The surface that this nanobody covered on its target, a TerD domain-containing protein, was made mostly of loops. It offered acidic side chains, a hydrophobic patch formed by loop and helix residues, and the exposed end of the target chain.

Target sequence: MGVTLAKGGNVSLSKAAPNLTQVLVGLGWDARSTTGAPFDLDASALVCSSGRVLGDEWFVFYNQLKSPDGSIEHTGDNLTGEGDGDDESLLVDLSKVPAHCDKIVFPVSIHMADERGQTFGQVSNAFIRVVNQADGQELARYDLSEDASTETAMIFGELYRYQGEWKFRAVGQGYASGLRGIALDFGVNVS

Starting nanobody: EVQLLESGGGEVQPGGSLRLSCAASGFTFKIHIMSWYRQAPGKQREWVSTIRTGGSTEYAESVKGRFTISRDNAKNTLYLQMSSLRAEDTAVYYCAKRNPFAKRGYDRPDNYDYWGQGTLVTVKP

Here is the predicted structure of the unmutated complex.
Amino acid sequence: MGVTLAKGGNVSLSKAAPNLTQVLVGLGWDARSTTGAPFDLDASALVCSSGRVLGDEWFVFYNQLKSPDGSIEHTGDNLTGEGDGDDESLLVDLSKVPAHCDKIVFPVSIHMADERGQTFGQVSNAFIRVVNQADGQELARYDLSEDASTETAMIFGELYRYQGEWKFRAVGQGYASGLRGIALDFGVNVS
Amino acid sequence: EVQLLESGGGEVQPGGSLRLSCAASGFTFKIHIMSWYRQAPGKQREWVSTIRTGGSTEYAESVKGRFTISRDNAKNTLYLQMSSLRAEDTAVYYCAKRNPFAKRGYDRPDNYDYWGQGTLVTVKP
């Protein structure tokens, strides 16, 4: 049915679901309860061509909830699956994604992590999954490890085009520079 | 370099109207949450109104129903339409660019990384 991926693995979504157009990218985590401040994690999306965002408005996050064409929409209240509830989700209409977009990257970041002394080393059961909106079928899943003890943001996964197909890749790449650093690396002008 | 340049202030009678403008440059205006603040003589700077990237708005209770914030992303311009002006609205009005990574707290000046020079609004007694 769906595929659980190891870090760096990939799967064809188009082959798993012919005529796939609309996916939900669900992201979830358990932030371990400690005596410290509560965790505030945020999912986002970067719509890219050749390693750079298509433009600043193609960075979808908590202060910019939709891409200009409506192909990407951030919705933190769209919970799916009763056993595996997503903490945040992004809706992607693959049929609307610009033809020159080759990749959509999905980071998760800890808000105010440095001020609160928080890292992904304190986050467990983190995952990213891709769900076919048409029937609720989970097409792909990547469960992240807890070994990211110095990182405050992490790219969980990416959707990308390859030889006429949409594919999903498990990434798991950590960043100590937070969401701002990731955005800057992908060319977002966040002054 | 980020610049925020307010205009449209002046003297007005009670019950009158003014429209403030803020010309923005040096950053991608349409992806930033923007606010108006004001500072009356001898008082702390206070939040007036906020407009989000998608166009939704919030207002301080003291101005709700009388002031309207708007934006024109093609012109990189923020506006504040003020009506039914009262003596207590006399203040210097500031345009403020929000830190793109701040969450909520529109009434917290610490969440803003750039401010205009201000434009004076005087409502005659």
């Amino acid at each position: 049915m769906g595929v659980t991926l190891a870090k760096g693995g990939n799967v064809s979504l188009s082959k798993a679901a012919p005529n796939l157009t609309q996916v939900l990218v669900g992201l979830g985590w358990d932030a371990r309860s400690t005596t410290g401040a509560p965790f505030d994690l945020d999912a986002s999306a970067l719509v890219c061509s050749s390693g750079r965002v298509l433009g600043d408005e193609w960075f979808v996050f908590y202060n910019q909830l939709k891409s200009p064409d409506g192909s990407i929409e951030h919705t933190g209240d769209n919970l799916t699956g009763e056993g595996d509830g997503d903490d945040e989700s992004l809706l992607v209409d693959l049929s609307k994604v610009p033809a020159h977009c080759d990749k959509i990257v999905f980071p998760v970041s800890i808000h105010m992590a440095d001020e609160r002394g928080q890292t992904f080393g304190q986050v467990s059961n983190a995952f990213i999954r891709v769900v076919n909106q048409a029937d609720g079928q989970e097409l792909a899943r990547y469960d992240l490890s807890e070994d990211a003890s110095t990182e405050t943001a992490m790219i969980f996964g990416e959707l990308y085009r390859y030889q006429g197909e949409w594919k999903f890749r498990a990434v798991g790449q950590g960043y100590a520079s937070g969401l701002r650093g990731i955005a800057l690396d992908f060319g977002v002008n966040v002054s | 370099e980020v610049q925020l340049l307010e205009s449209g202030g002046g003297e007005v009678q009670p019950g009158g109207s003014l429209r403030l403008s803020c010309a923005a440059s040096g950053f991608t205006f349409k992806i930033h949450i923007m606010s108006w603040y004001r500072q009356a003589p001898g008082k702390q700077r206070e939040w007036v109104s906020t407009i989000r990237t998608g166009g939704s708005t919030e207002y301080a209770e003291s101005v709700k129903g009388r002031f309207t914030i708007s934006r024109d992303n093609a012109k990189n311009t923020l506006y504040l339409q003020m009506s039914s002006l009262r003596a207590e609205d006399t203040a210097v009005y500031y345009c403020a660019k929000r830190n793109p990574f701040a969450k909520r707290g529109y009434d917290r000046p610490d969440n803003y990384d750039y401010w205009g020079q201000g434009t004076l609004v005087t409502v005659k007694p």

All structures and changes in binding described here were computed, not measured. Each candidate was built from the best design so far, called the reference, and compared with it.

In the starting model, the binder's first recognition loop, CDR1, lay against target D56, E57, N63 and Q64, and CDR2 also reached N63. CDR3 extended over the target's hydrophobic patch, around F59 and L179, to its acidic D40 and D42.

## Candidate 1: T28S and I33R

The edits T28S and I33R were flagged for a large predicted loss of affinity. In the reference, binder T28 hydrogen-bonded to target D56, and binder I33 rested against target N63. The candidate could not be placed reliably, so its new contacts were unknown. A long, charged arginine may have suited the isoleucine's site poorly, but the two edits were not separated.

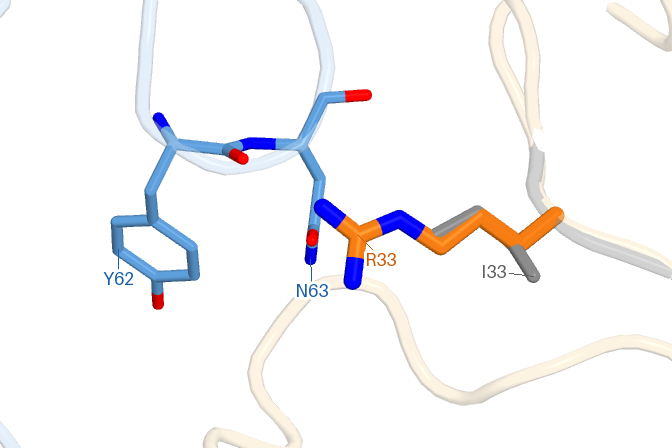
I33R laid onto the reference pose near target Y62 and N63, with the old side chain gray, the new one orange and target residues blue. Each close-up shows one of several predicted models, with close polar atoms joined by dashes; the text goes by what most predictions agree on, which may be fewer bonds.

## Candidate 2: T53Y and K103R

Engineered into the reference, T53Y and K103R greatly loosened predicted binding. Binder T53, in CDR2, had hydrogen-bonded to the backbone of target N63. Binder K103, in CDR3, had formed salt bridges with target D40 and D42 while lying against Y62 and H111. Arginine kept the positive charge, but both edits added bulk. With no dependable model of the complex, the loss could not be assigned to either.

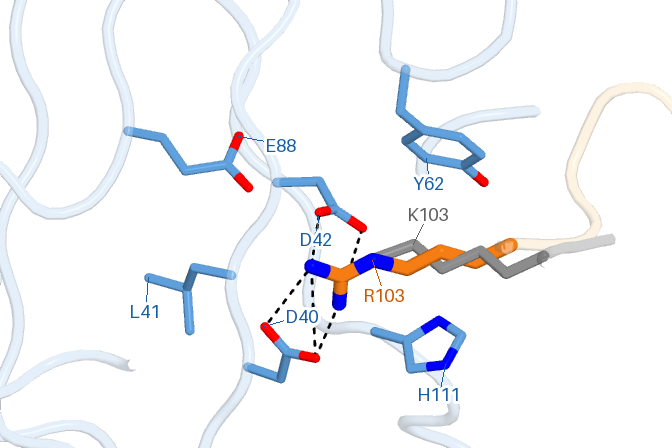
K103R among target residues including D40, D42, Y62 and H111.

## Candidate 3: K103H and G105S

With K103H and G105S, the modelled complex seemed far more loosely bound, and its geometry was uncertain. Histidine is shorter than lysine and mostly neutral, so it was probably a poor partner for target D40 and D42. Binder G105 had made no lasting target contact, although replacing a glycine can restrict the shapes a loop adopts.

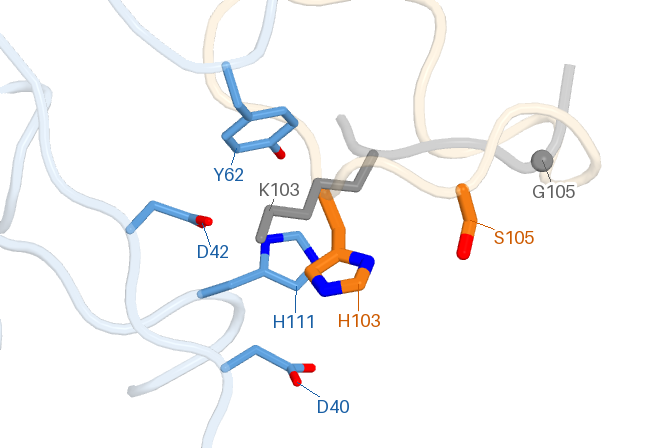
K103H and G105S with target D40, D42, Y62 and H111.

## Candidate 4: T28Y and K103L

When T28Y and K103L were introduced, the prediction was much looser binding. No trustworthy arrangement emerged. Leucine could imitate the hydrocarbon stem of lysine but not its salt bridges to target D40 and D42, while tyrosine put a large ring where a small threonine had met target D56. Either change could have contributed.

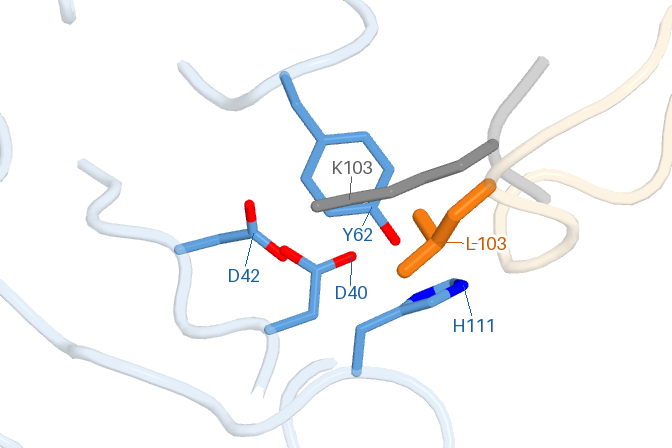
K103L laid onto the reference pose beside target D40, D42, Y62 and H111.

## Candidate 5: F27L

The single edit F27L drew a flag for a steep fall in predicted affinity. Binder F27, in CDR1, had only grazed target S191, and the leucine variant had no reliable placement, so the contacts did not explain the result. An effect on the conformation of CDR1 was one possibility.

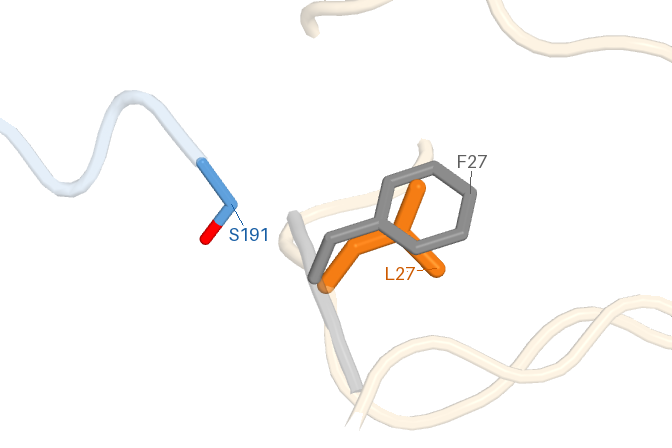
F27L superimposed on the reference pose near target S191.

## Candidate 6: I31N

Built into the reference, I31N sharply weakened computed binding. Binder I31 had packed against target D56, E57 and Q64. Asparagine is similar in size but polar, and where it settled could not be determined. In this version of CDR1, it may have given up the isoleucine's packing without finding a compensating hydrogen bond.

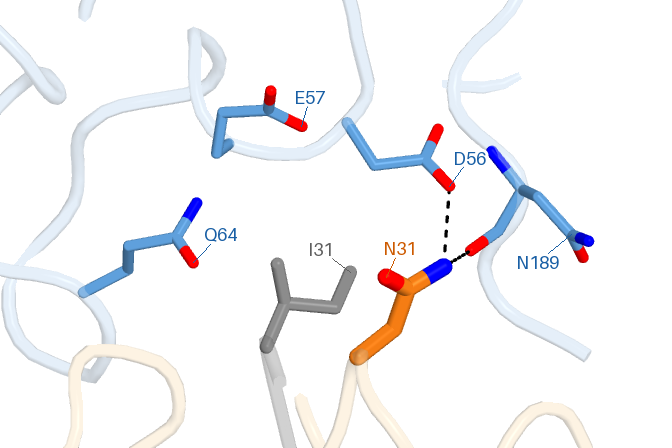
I31N with target D56, E57, Q64 and N189.

## Candidate 7: K30H

With K30H, the complex appeared much less tightly bound in the prediction. Binder K30, in CDR1, had formed a salt bridge with target E57, and the candidate's contacts were unresolved. A largely neutral, rigid ring may have been unable either to keep that charge pairing or to approach E57 in another useful way.

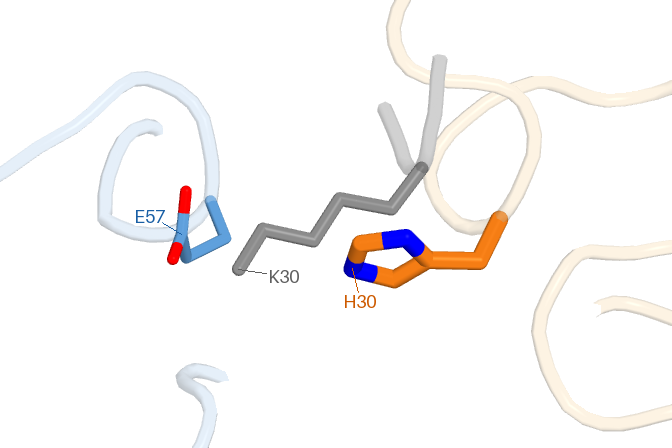
K30H beside target E57.

## Candidate 8: F101A and A102N

Introducing F101A and A102N led to far looser predicted binding. Binder F101 had occupied the hydrophobic patch, touching target F59, F61, L179, R180 and V190, with its backbone hydrogen-bonded to Y62. The backbone of binder A102 had bonded to target N63. A methyl group cannot fill the space of a phenyl ring, so lost packing was a plausible cause, but the candidate gave no convincing pose and F101A was not tested alone.

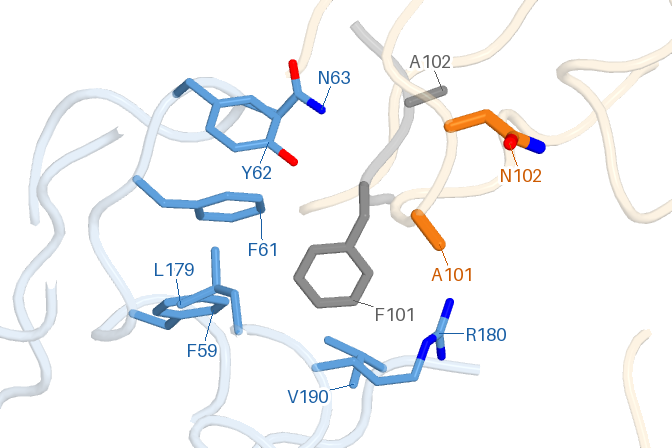
F101A and A102N laid onto the reference pose among target F59, F61, Y62, N63, L179, R180 and V190.

## Candidate 9: T28Q and I31S

The pair T28Q and I31S was flagged for a large computed affinity loss. Both binder positions had touched target D56, and I31 had also met target E57 and Q64. Glutamine may have been too long to reproduce the threonine's hydrogen bond, and serine offered less packing surface than isoleucine. The model was too uncertain to distinguish these explanations.

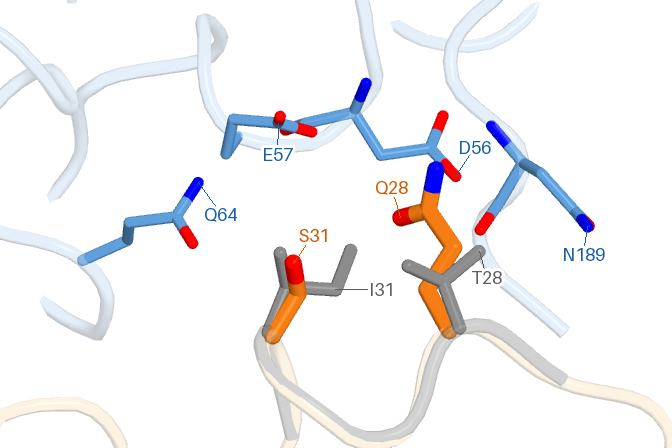
T28Q and I31S superimposed on the reference pose with target D56, E57, Q64 and N189.

## Candidate 10: T28N and K30R

Placed in the reference, T28N and K30R loosened predicted binding, though not drastically. In principle, asparagine could still hydrogen-bond to target D56 and arginine could still pair with target E57, but no reliable structure showed either doing so. Similar chemistry in a different shape was apparently not enough. The starting design remained the reference.

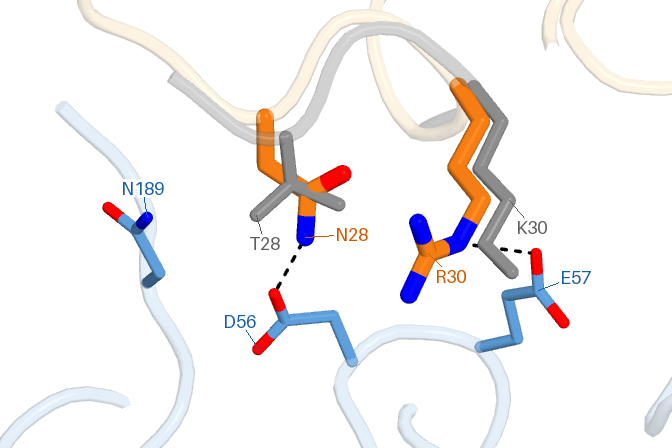
T28N and K30R with target D56, E57 and N189.

## Candidate 11: F27G and R104Y

With F27G and R104Y, the modelled complex seemed far more tightly bound, and both edits were carried forward. Binder R104, in CDR3, had made no persistent target contact, whereas Y104 hydrogen-bonded to target D40 and packed against D40 and H111. Tyrosine plausibly suited this site because it combines a flat packing surface with a hydroxyl that can donate to a carboxylate.

Binder G27, like the phenylalanine before it, only brushed target S191. Its neighbour T28, however, left target D56 to pack against N189 and hydrogen-bond with the backbone of S191, suggesting that glycine let CDR1 settle differently. Binder F101 also lost its contact with target F61. Because both loops changed, neither edit could take sole credit.

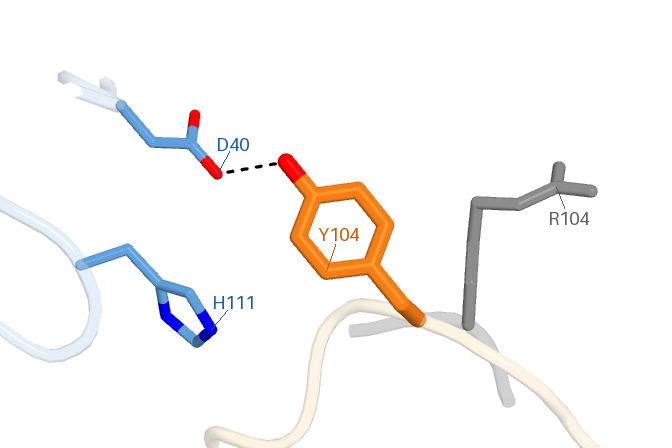
R104Y beside target D40 and H111.

## Candidate 12: H32Y and A102N

When H32Y and A102N were added to the new reference, looser binding was predicted. Binder H32, in CDR1, had lightly touched target V190 and S191, while Y32 held no stable contact. Binder N102 kept the backbone hydrogen bond to target N63. Meanwhile, binder T28 returned to target D56 and gave up N189 and S191. That retreat from the end of the target chain may have accounted for the loss, whichever edit caused it.

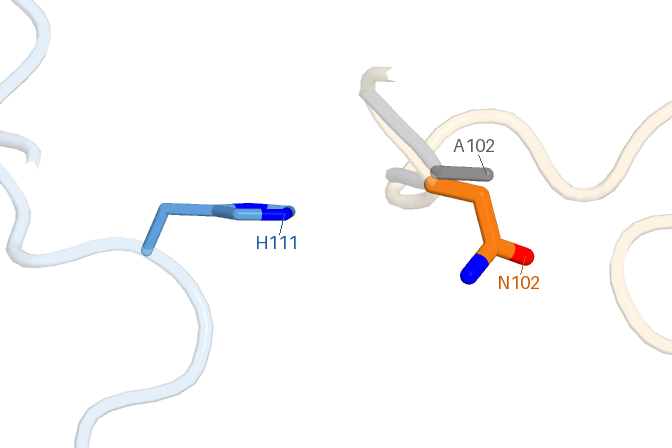
A102N near target H111.

## Candidate 13: K103V

The edit K103V was flagged for a severe drop in predicted affinity. Binder K103 had packed against target D40, D42, Y62 and H111 and formed salt bridges with the aspartates. The valine variant could not be positioned with confidence. This edit isolated the position, and it suggested that a short, branched, neutral side chain lacked the reach and charge the site required.

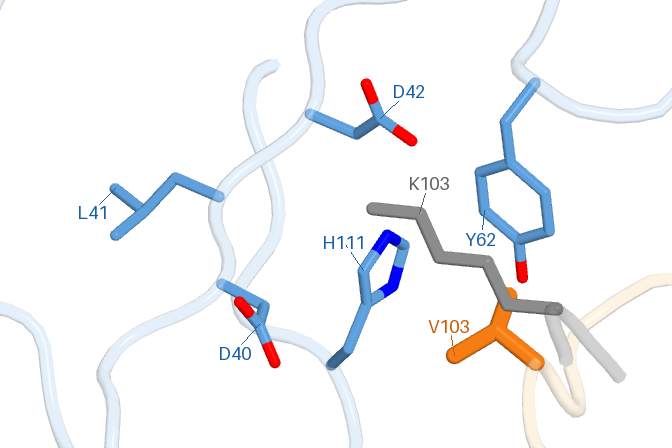
K103V with target D40, L41, D42, Y62 and H111.

## Candidate 14: K103R

Engineered into the reference alone, K103R loosened computed binding, though less than valine had. Arginine retained the salt bridges to target D40 and D42 and the packing against Y62 and H111. Next door, however, binder Y104 lost its hydrogen bond to target D40 and its contact with H111. The broader guanidinium group seemed to satisfy the charges at its neighbour's expense, and lysine stayed.

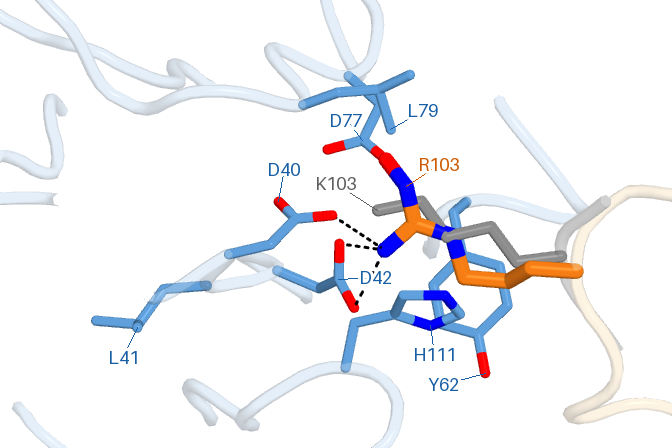
K103R surrounded by target residues including D40, D42, Y62 and H111.

## Candidate 15: R98E

With R98E, the predicted complex seemed much more loosely bound. Binder R98, in CDR3, had made only glancing contact with target N63, and the candidate had no well-defined pose, so direct contacts offered little explanation. Reversing the charge near an acidic target may have been unfavourable, or the arginine may have supported the shape of its own loop.

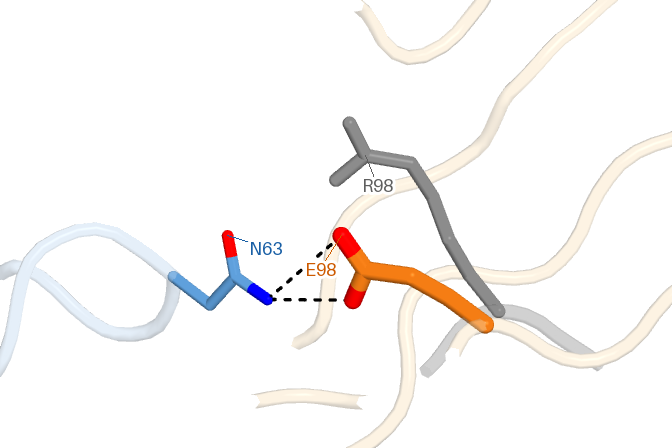
R98E near target N63.

## Candidate 16: T28S

Introducing T28S gave tighter predicted binding, and this candidate became the reference. Binder S28 kept the packing against target N189 and the backbone-to-backbone hydrogen bond with S191, while trading the threonine's side-chain bond to S191 for one to target D56. Without the methyl group, the hydroxyl may have turned more freely toward the aspartate. The result cast suspicion on I33R in the first candidate, although the surrounding sequence had since changed.

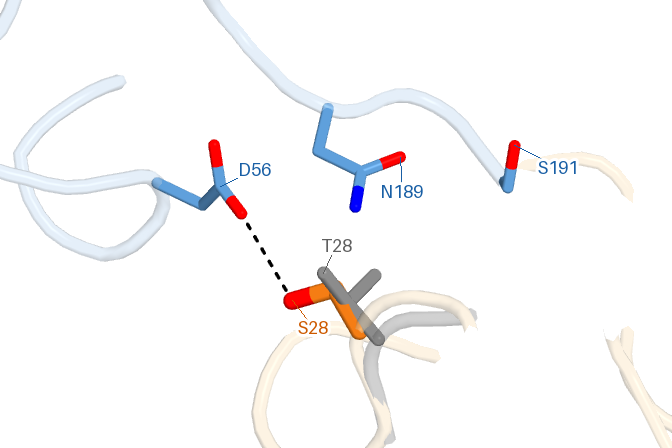
T28S with target D56, N189 and S191.

## Candidate 17: K30S and I31N

Together, K30S and I31N were flagged for a predicted affinity gain, and both were kept. Binder S30 replaced the salt bridge to target E57 with a hydrogen bond and close packing. Binder N31 stayed against target D56, lost Q64 and hydrogen-bonded to the backbone of N189. Binder H32 also gained packing against target V190.

I31N alone had fared very badly in the starting design. Here it followed G27, S28 and S30, whose small size may have let the amide reach a partner. Its own contribution was not isolated, but the contrast suggested that its effect depended on the rest of the loop.

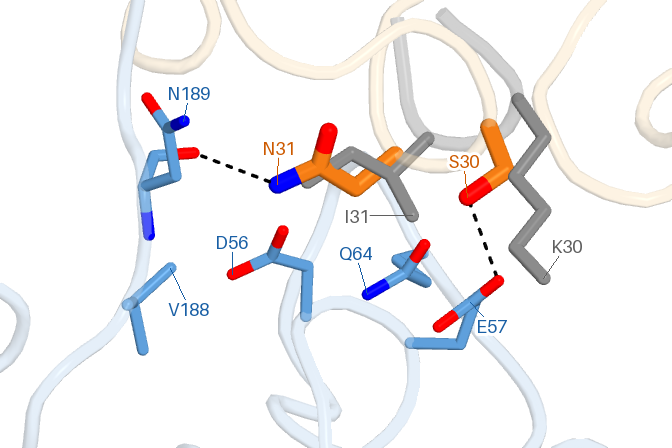
K30S and I31N with target D56, E57, Q64, V188 and N189.

## Candidate 18: R98L

Built into this reference, R98L greatly weakened predicted binding and was not retained. Leucine, like arginine, scarcely met target N63. The changes lay elsewhere: binder S28 lost target D56 and N189, and binder framework residue V2 lost target S191, which binder P100 now touched. Since a neutral replacement was also very costly, added negative charge was unlikely to be the whole explanation for R98E. More probably, R98 helped to organize the binding loops.

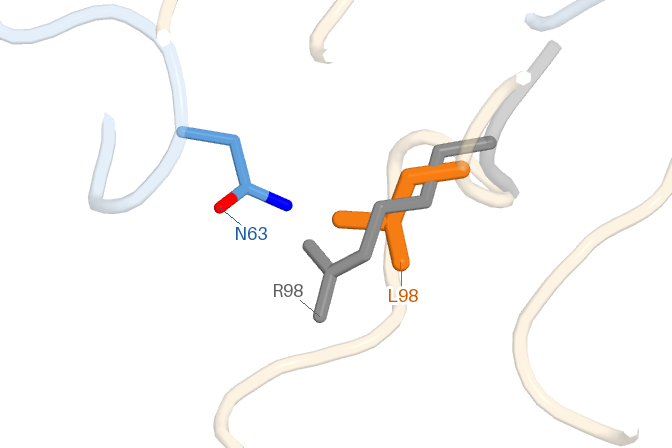
R98L beside target N63.

## The preferred design

The best design overall was candidate 17, which carried F27G, T28S, K30S, I31N and R104Y. Its interface was modelled with confidence, and its predicted binding was far better than that of the start.

Final nanobody: EVQLLESGGGEVQPGGSLRLSCAASGGSFSNHIMSWYRQAPGKQREWVSTIRTGGSTEYAESVKGRFTISRDNAKNTLYLQMSSLRAEDTAVYYCAKRNPFAKYGYDRPDNYDYWGQGTLVTVKP

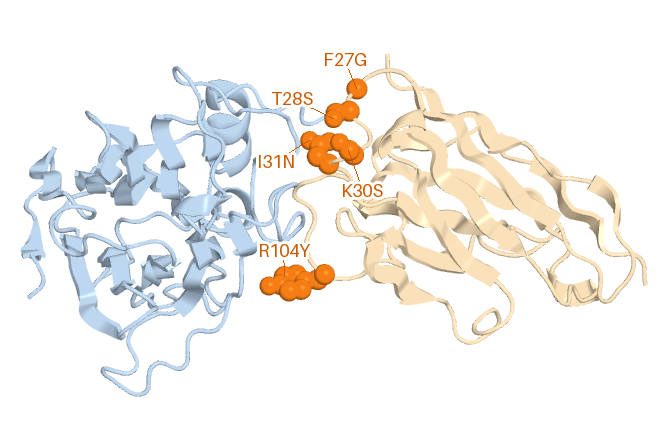
The whole final complex, with the target pale blue, the binder pale orange and side chains that differ from the start as orange spheres.

In CDR3, the predictions favored lysine at 103 for target D40 and D42, tyrosine at 104 beside D40, and phenylalanine at 101 against target F59, L179, R180 and V190. The backbone of binder residues 100 to 102 hydrogen-bonded to target Y62 and N63, with binder I33 and T53 also meeting N63. In CDR1, they favored a combination of small or polar residues, G27, S28, S30 and N31, which together with H32 engaged target D56, E57 and the chain end from N189 to S191.

The predictions disfavored every replacement tried for binder K103, even arginine, and both replacements for R98, despite its minimal target contact. They also disfavored leucine at 27 and histidine at 30 in the starting loop. Larger side chains at 28, 32, 33, 53 and 102, and alanine at 101, appeared only in losing pairs, so the case for avoiding each was less certain.